# Nanobody design against a Baekduia winged helix-turn-helix domain-containing protein

Target sequence: MKDLLNSHRRDTRMGEHEDVWSGPGSMLDPDFLSALGHPARLQALVLFEQRPASARELAALVDLSPSATLYHVRKLRDAGLIEQVDSRQRRAFVERVWRTSTTGWADVERMLTDVAARTP

Starting nanobody, numbered sequentially rather than by an antibody scheme: QVQLVESGGGSVQAGGSLRLSCAASGVTDDFLVMGWFRQAPGKQREFVAAIMIVIDRIYYADSVKGRFTITRDNAKNTMYLQMDSLKPEDTAVYYCNAMRVPDESGAYNYWGQGTQVTVSS

Here is the predicted structure of the unmutated complex.
Amino acid sequence: MKDLLNSHRRDTRMGEHEDVWSGPGSMLDPDFLSALGHPARLQALVLFEQRPASARELAALVDLSPSATLYHVRKLRDAGLIEQVDSRQRRAFVERVWRTSTTGWADVERMLTDVAARTP
Amino acid sequence: QVQLVESGGGSVQAGGSLRLSCAASGVTDDFLVMGWFRQAPGKQREFVAAIMIVIDRIYYADSVKGRFTITRDNAKNTMYLQMDSLKPEDTAVYYCNAMRVPDESGAYNYWGQGTQVTVSS
């Protein structure tokens, strides 16, 4: 398989000479940045760090519809910021239980480090 | 357009203190992170401190923990870096940084022009 980064050894300036890192948890990944860019998702990260919870429990705390809350949970999961730790069979569905990943906040610190490696 | 302007740099003897300011102007209400970075001569720019705006989660580089304090005044769109117990190794140009989710133009990361901090032994 070809390396997704192709000529990723490009260096130096933000926005002009990009070094695109394609690995999990890349701080320059637009999907990772987008996952952090919503107040409800940031609140969810704090909640899920404190204790495992379902999307339904999150919805009650952030005053959002169940479908909107599930969308936010999926965005966090897809960015690697939360992970499933349990599931519960309910009458009509499986309820998943989430926590902030063990590397979730560490990925934010690594994002800050990656930004620093680029010159203005 | 977003502008970040640093101030408060200067020369100080080791053990001294300085307070840097970063005034932000333009469209700033969607910033995700604001932070401080520094670059010493001949070295790569390195992370110093940052704050995630919405949840006030603060990060420090290990080299400055316990000596530097980042704060923000939302009403003035100004971020501060209080630098105490300064060492010669802290000598660098200090840059203010702000990040947001990329808009349609792709712009997401903004830098000030920097302010010099010099710590003599």
């Amino acid at each position: 398989m070809k390396d997704l980064l192709n000529s990723h050894r490009r260096d130096t300036r933000m926005g002009e000479h990009e070094d695109v890192w394609s690995g999990p948890g890349s701080m320059l990944d637009p999907d990772f940045l987008s996952a952090l860019g919503h107040p409800a998702r940031l609140q969810a990260l704090v909640l899920f760090e404190q204790r495992p919870a379902s999307a339904r429990e999150l919805a009650a705390l952030v005053d959002l519809s169940p479908s909107a809350t599930l969308y936010h949970v999926r965005k966090l999961r897809d960015a690697g910021l939360i992970e499933q730790v349990d599931s519960r069979q309910r009458r009509a569905f499986v309820e998943r239980v989430w926590r902030t990943s063990t590397t979730g906040w560490a990925d934010v610190e690594r994002m800050l480090t990656d930004v620093a490696a680029r010159t203005p | 357009q977003v502008q970040l302007v640093e101030s408060g740099g200067g020369s100080v003897q080791a053990g001294g203190s300085l307070r840097l300011s970063c005034a932000a102007s333009g469209v700033t209400d969607d910033f995700l992170v604001m932070g401080w970075f520094r670059q010493a001569p001949g070295k790569q720019r390195e992370f110093v401190a940052a704050i995630m705006i919405v949840i006030d989660r603060i990060y420090y580089a290990d080299s400055v923990k316990g000596r530097f304090t980042i704060t923000r005044d939302n009403a003035k769109n100004t971020m501060y870096l209080q630098m105490d117990s300064l060492k010669p190794e802290d000598t660098a140009v200090y840059y203010c940084n702000a990040m947001r989710v990329p808009d349609e133009s792709g712009a997401y990361n903004y830098w000030g022009q920097g302010t010099q901090v010099t710590v003599s032994s």

All structures here, and all judgments of whether binding rises, falls or holds, are computed rather than measured.

## CDR3, CDR1 and their neighbours

Round 1 sets the M99Y variant against its parent, the starting design: the variant is predicted to bind more weakly. M99, in CDR3, lies against target M111 and V115. With tyrosine there, the complex cannot be modelled reliably, so a poor fit for the rigid, polar-tipped ring is only a guess.

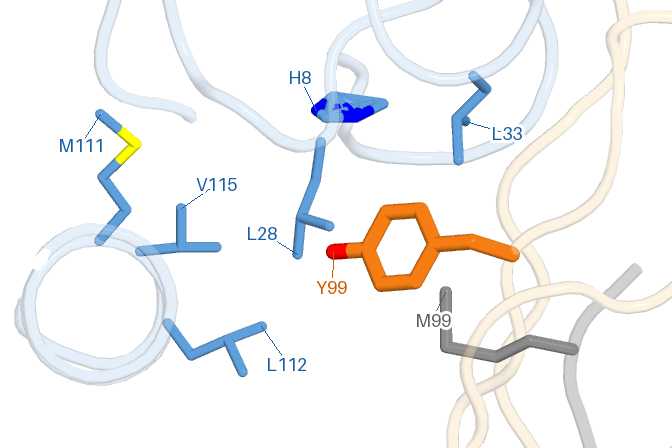
M99Y near target M111 and V115, with the old side chain gray, the new one orange and target residues blue. Each close-up shows one of several predicted models, with close polar atoms joined by dashes; the discussion ignores those that don't recur across predictions.

Once V33I/A50W/V101N is introduced in round 2, predicted binding weakens. In the parent, V33 of CDR1 grazes target L112, A50 of CDR2 rests on it, and V101 of CDR3 meets target S34 and G37. Tryptophan may be too large for alanine's place, but the variant's placement is uncertain and no replacement can be singled out.

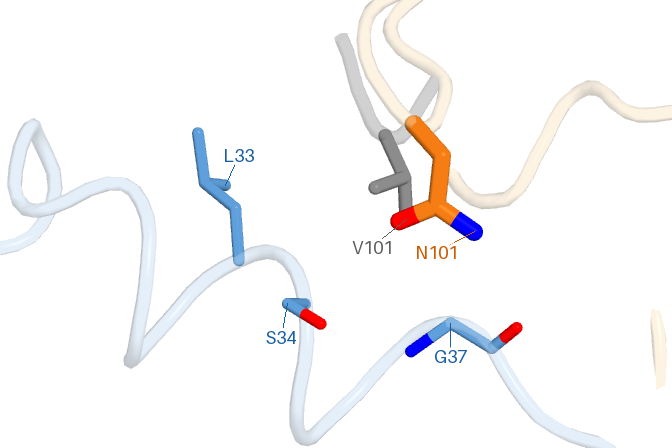
V101N beside target L33, S34 and G37, with the variant laid onto the parent's pose.

Computationally, the binder carrying L32Y/V33P/R57K in round 3 compares unfavorably with the parent. L32 of CDR1 originally touches target L36, while R57 of CDR2 forms a salt bridge with target E49 and leans on target W105. Proline could distort CDR1 and lysine has less reach than arginine, but no dependable structure supports either explanation.

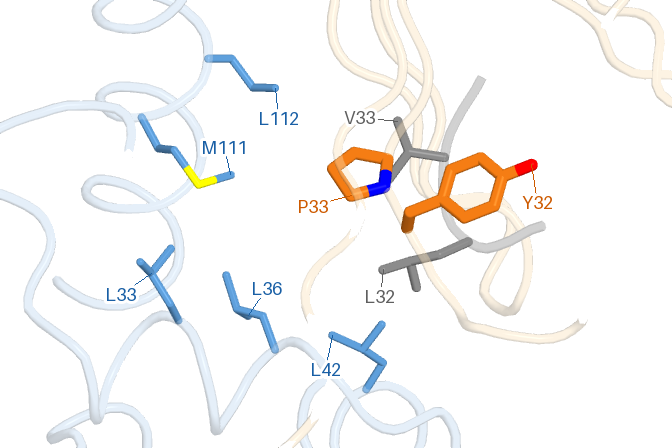
L32Y/V33P with target L33, L36, L42 and L112.

Given L32M/R57K/V101L, the round 4 variant is expected to fall short of the parent. Each replacement keeps its chemical class, yet the binder finds no convincing position on the target. Shape may therefore matter at one or more of these sites, beyond hydrophobicity or charge.

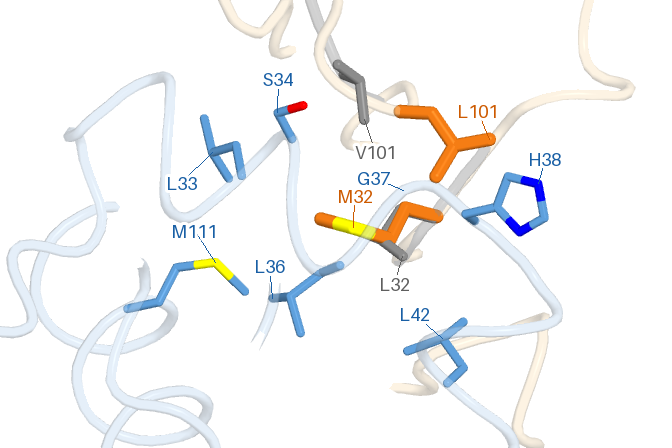
V101L and L32M near target S34, L36 and G37, with the variant laid onto the parent's pose.

Round 5 evaluates L32F, and the result is a far tighter predicted binder. Where leucine reaches target L36, phenylalanine also covers target L33 and G37. Glycine leaves the helix backbone exposed, and a broad, flat ring plausibly suits that shallow surface. L32F is carried forward into the new parent.

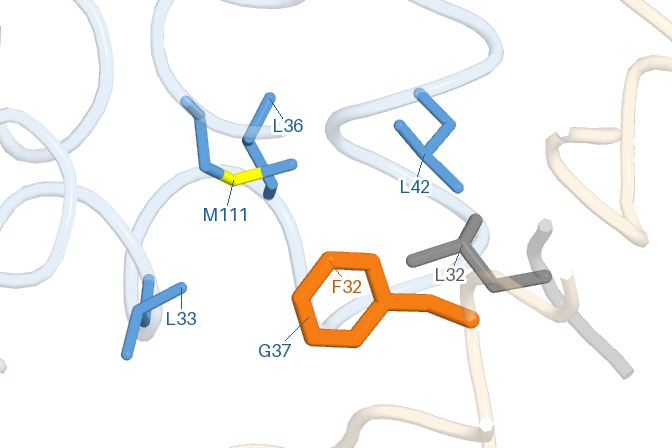
L32F with target L33, L36 and G37.

In round 6, the V101A variant is a better predicted binder than the parent, and it takes over that role. Valine presses against target S34 and G37, whereas alanine only brushes them and target L33. Binder Y59 gains a hydrogen bond to the backbone of target W105 and binder P102 meets target S34, although F32 leaves target L33 and N109 leaves target D19. The smaller side chain may let the surrounding loops settle better.

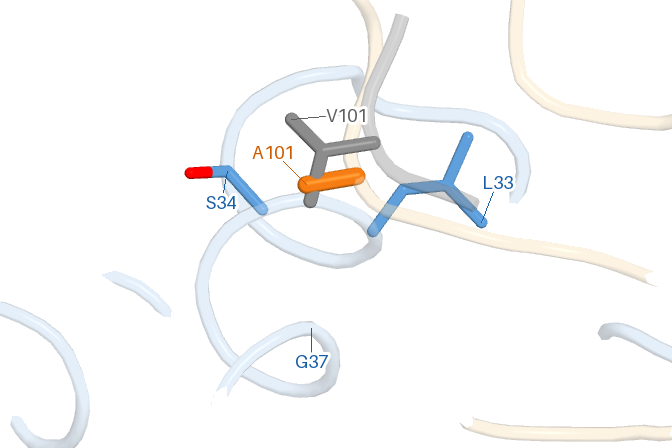
V101A with target L33, S34 and G37.

## CDR2 and the outer part of CDR3

Round 7 sets M52I/V54A/S105G against the parent: modelled binding is weaker. In CDR2, position 52 trades target W105 and V108 for L42 and L112, and A54 keeps target P39 but no longer reaches L42. Binder position 105, in CDR3, has no stable contact either way. The binder moves and loses the Y59 hydrogen bond, perhaps because its CDR2 surface has changed shape.

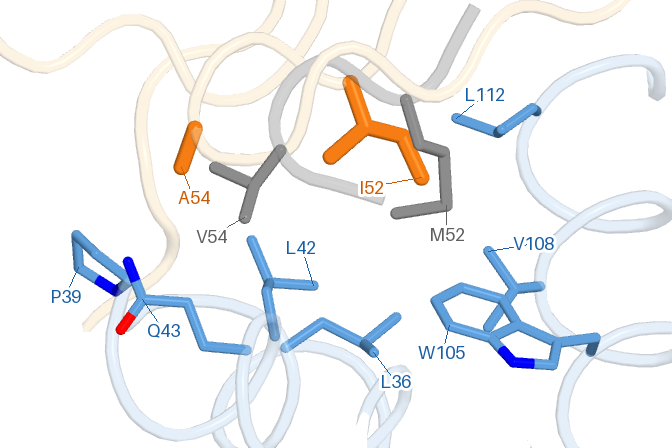
M52I/V54A among target P39, L42, W105, V108 and L112.

Once S105G is introduced alone in round 8, predicted binding is neither tighter nor weaker, and the parent stays. Neither serine nor glycine engages the target steadily, but the pose changes. Binder D103 gains a salt bridge to target R41 and A101 settles on target L33, while P102 leaves target P30, L33 and S34. Gains and losses appear to cancel, which points to the CDR2 replacements as the likelier cause of the round 7 result.

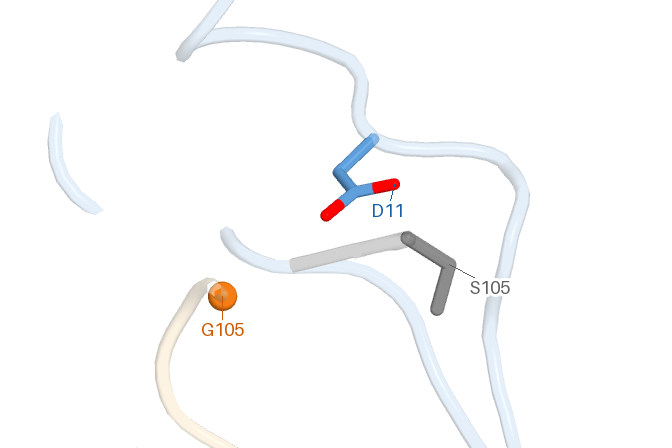
S105G and target D11, with the parent laid onto the variant's pose.

Computationally, the binder carrying F32L/P102Y/Y108D in round 9 compares very unfavorably with the parent. Leucine at 32 keeps target L36 but exchanges G37 for L42. In CDR3, Y102 only skims the target, and D108 gives up tyrosine's contacts with target L28 and L33. The binder also shifts. Undoing L32F probably contributes, given round 5, though its share is not isolated.

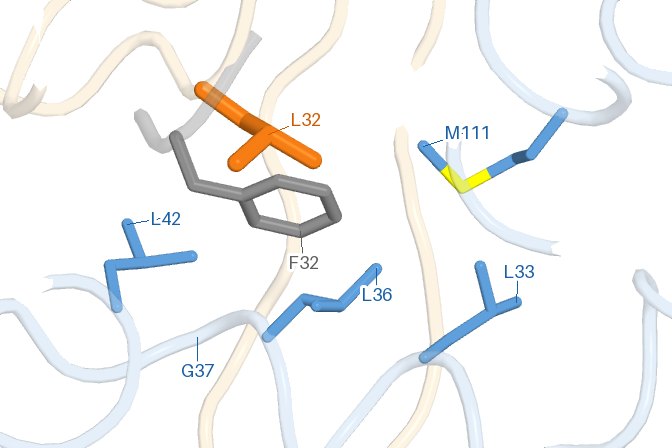
F32L with target L36, G37 and L42.

Given N109Q, the round 10 variant is expected to fall far short of the parent. This CDR3 asparagine only grazes target V115, and the longer glutamine also brushes target E18, D19, W21 and R118 without gripping any. As the binder moves, F32 loses target G37, M99 loses target V115, and the Y59 hydrogen bond disappears. The cost seems to arise away from the replaced residue.

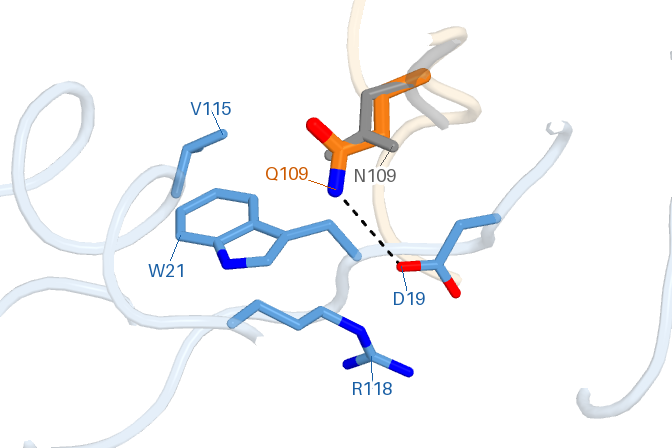
N109Q near target D19, W21, V115 and R118, with the parent laid onto the variant's pose.

## CDR2 and CDR3 along the target helices

Round 11 evaluates I55V/R57I/M99F, and the result is a far looser predicted binder. V55 in CDR2 keeps target L42 and V46 but loses W105. I57 still touches target W105 but cannot pair with E49, and F99 adds target L112 to its contacts. The missing salt bridge is a plausible cause, though these replacements cannot be separated here.

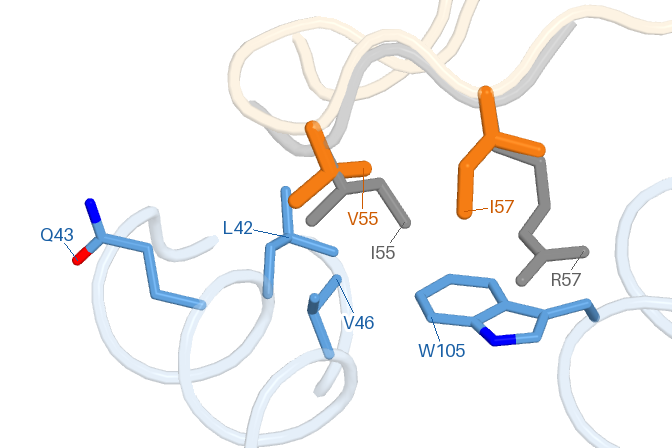
I55V/R57I near target L42, V46 and W105, with the parent laid onto the variant's pose.

In round 12, the N97R/M99V/P102Y variant is a much worse predicted binder than the parent. Unlike asparagine, R97 hydrogen-bonds to the backbone of target M111 and L112. However, V99 and Y102 have no stable contact, and in the shifted pose Y59 loses its hydrogen bond. The new polar contacts apparently do not make up for what is lost.

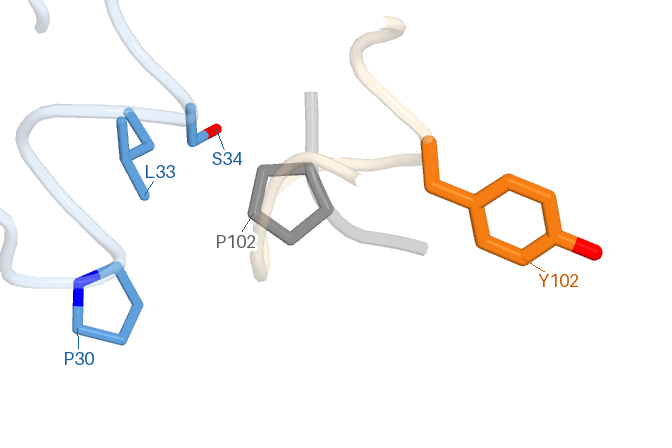
P102Y with target P30, L33 and S34.

Round 13 sets R57K/P102I/Y108D against the parent: modelled binding is far weaker. Lysine pairs with target E109, abandoning arginine's partners, target E49 and W105. Both CDR3 positions disengage, the binder moves and the Y59 hydrogen bond goes. Keeping a positive charge does not necessarily keep the same salt bridge.

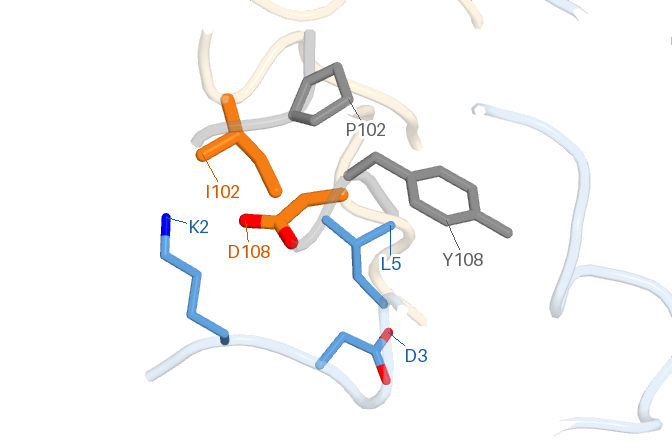
Y108D and P102I with target K2, D3 and L5, the parent laid onto the variant's pose.

Once Y59E/P102S/Y108L is introduced in round 14, predicted binding weakens. Besides making its hydrogen bond, Y59 of CDR2 lies across target V108, E109 and L112. Glutamate retains only target E109, where like charges probably repel. S102 detaches, L108 moves to target V20 and the pose changes, so the cause may be shared.

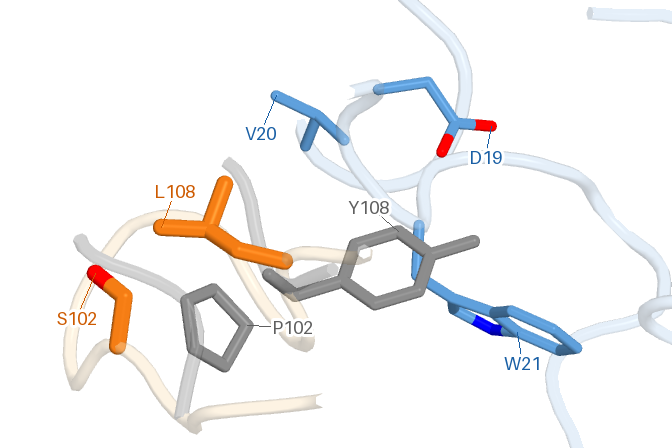
Y108L and P102S near target D19, V20 and W21, with the parent laid onto the variant's pose.

Computationally, the binder carrying V54L in round 15 compares unfavorably with the parent. Leucine meets target P39 and L42 just as valine does, while binder P102 slips off target S34. These contacts do not clearly explain the result.

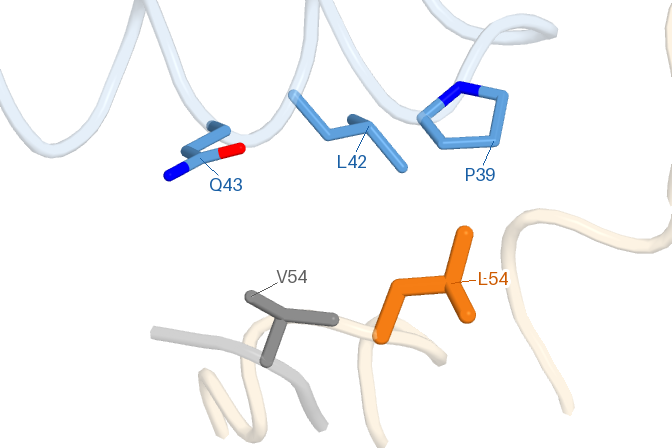
V54L with target P39, L42 and Q43.

## Polar positions in CDR2 and CDR3

Given R57S, the round 16 variant is expected to fall far short of the parent. Serine has neither the charge to pair with target E49 nor a long side chain to lay against target W105. That is the likely cost, although the variant yields no trustworthy structure to confirm it.

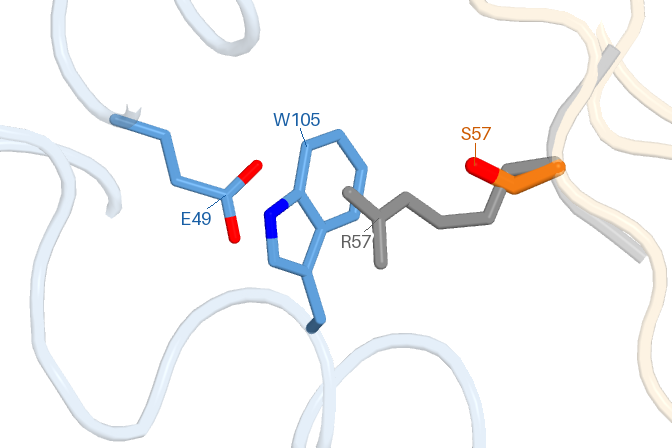
R57S near target E49 and W105, with the variant laid onto the parent's pose.

Round 17 evaluates S105G/Y108D/N109Q, and the result is a tighter predicted binder, which becomes the parent. None of the new residues grips the target: G105 stays free, D108 drops the contacts with target L28 and L33, and Q109 grazes target V115. Elsewhere, binder D103 gains a salt bridge with target R41 and a hydrogen bond to target Y71, and A101 meets target L33 as P102 withdraws.

A rearranged CDR3 that brings D103 into play may explain the gain. It appears to belong to the combination, since S105G alone is neutral, N109Q alone is very costly, and Y108D otherwise occurs only in much poorer variants.

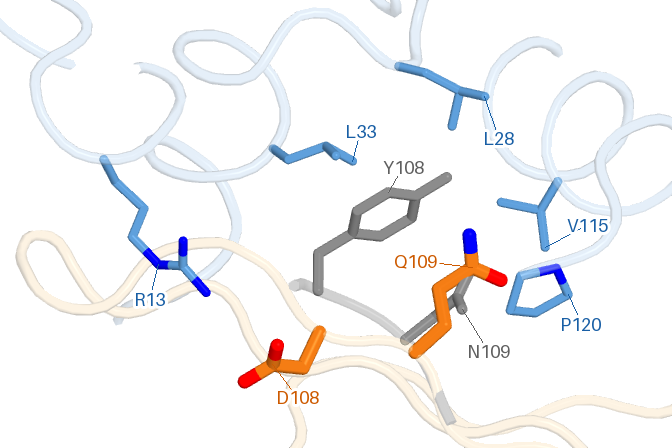
Y108D/N109Q with target L28, L33, V115 and P120.

In round 18, the R57I variant is a much worse predicted binder than the parent. Isoleucine stays against target W105, but the salt bridge to target E49 is gone. The binder shifts, F32 loses target G37 and the Y59 hydrogen bond breaks. Nonpolar contact alone seems insufficient at position 57.

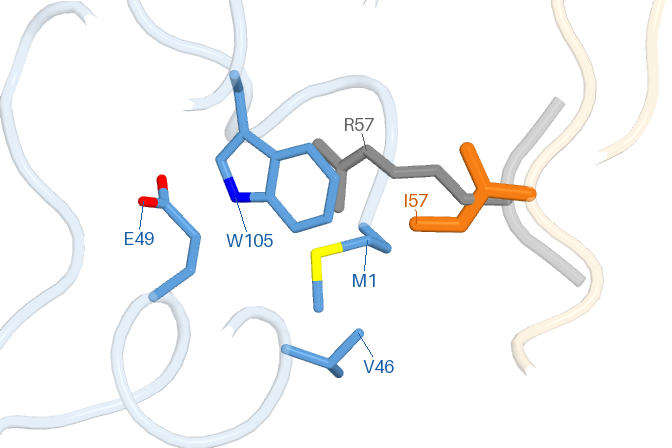
R57I with target V46, E49 and W105.

## The whole interface

The best design comes from round 17 and carries L32F/V101A/S105G/Y108D/N109Q. It is predicted to bind far better than the start, and its interface is modelled with confidence.

Final sequence: QVQLVESGGGSVQAGGSLRLSCAASGVTDDFFVMGWFRQAPGKQREFVAAIMIVIDRIYYADSVKGRFTITRDNAKNTMYLQMDSLKPEDTAVYYCNAMRAPDEGGADQYWGQGTQVTVSS

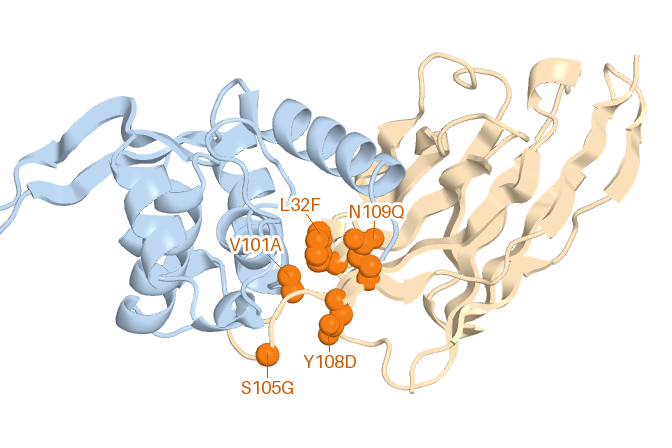
The final complex, with the target pale blue, the binder pale orange and side chains that differ from the start as orange spheres.

The predictions favor a broad nonpolar face supported by specific polar contacts. Binder F37, F47, A50, M52, M99 and W111 cover the target helix bearing V108, L112 and V115, while binder V54 and I55 cover the patch around target L42. Several of these positions are never varied, so their role is inferred from contacts alone.

Near target L33 to G37, the predictions favor phenylalanine at binder position 32 and a small alanine at 101. In CDR2, they favor valine over leucine at 54, arginine at 57 to reach both target E49 and W105, and tyrosine at 59, whose hydrogen bond to the target backbone disappears in many poorer variants. In CDR3, they favor G105, D108 and Q109 as a set, with the acidic D103 facing target R41 and Y71.

They argue against uncharged replacements for R57, tyrosine at 99 and N109Q on its own. Tryptophan at 50, lysine at 57 and an acid at 59 are also suspect, though each appears only alongside other replacements.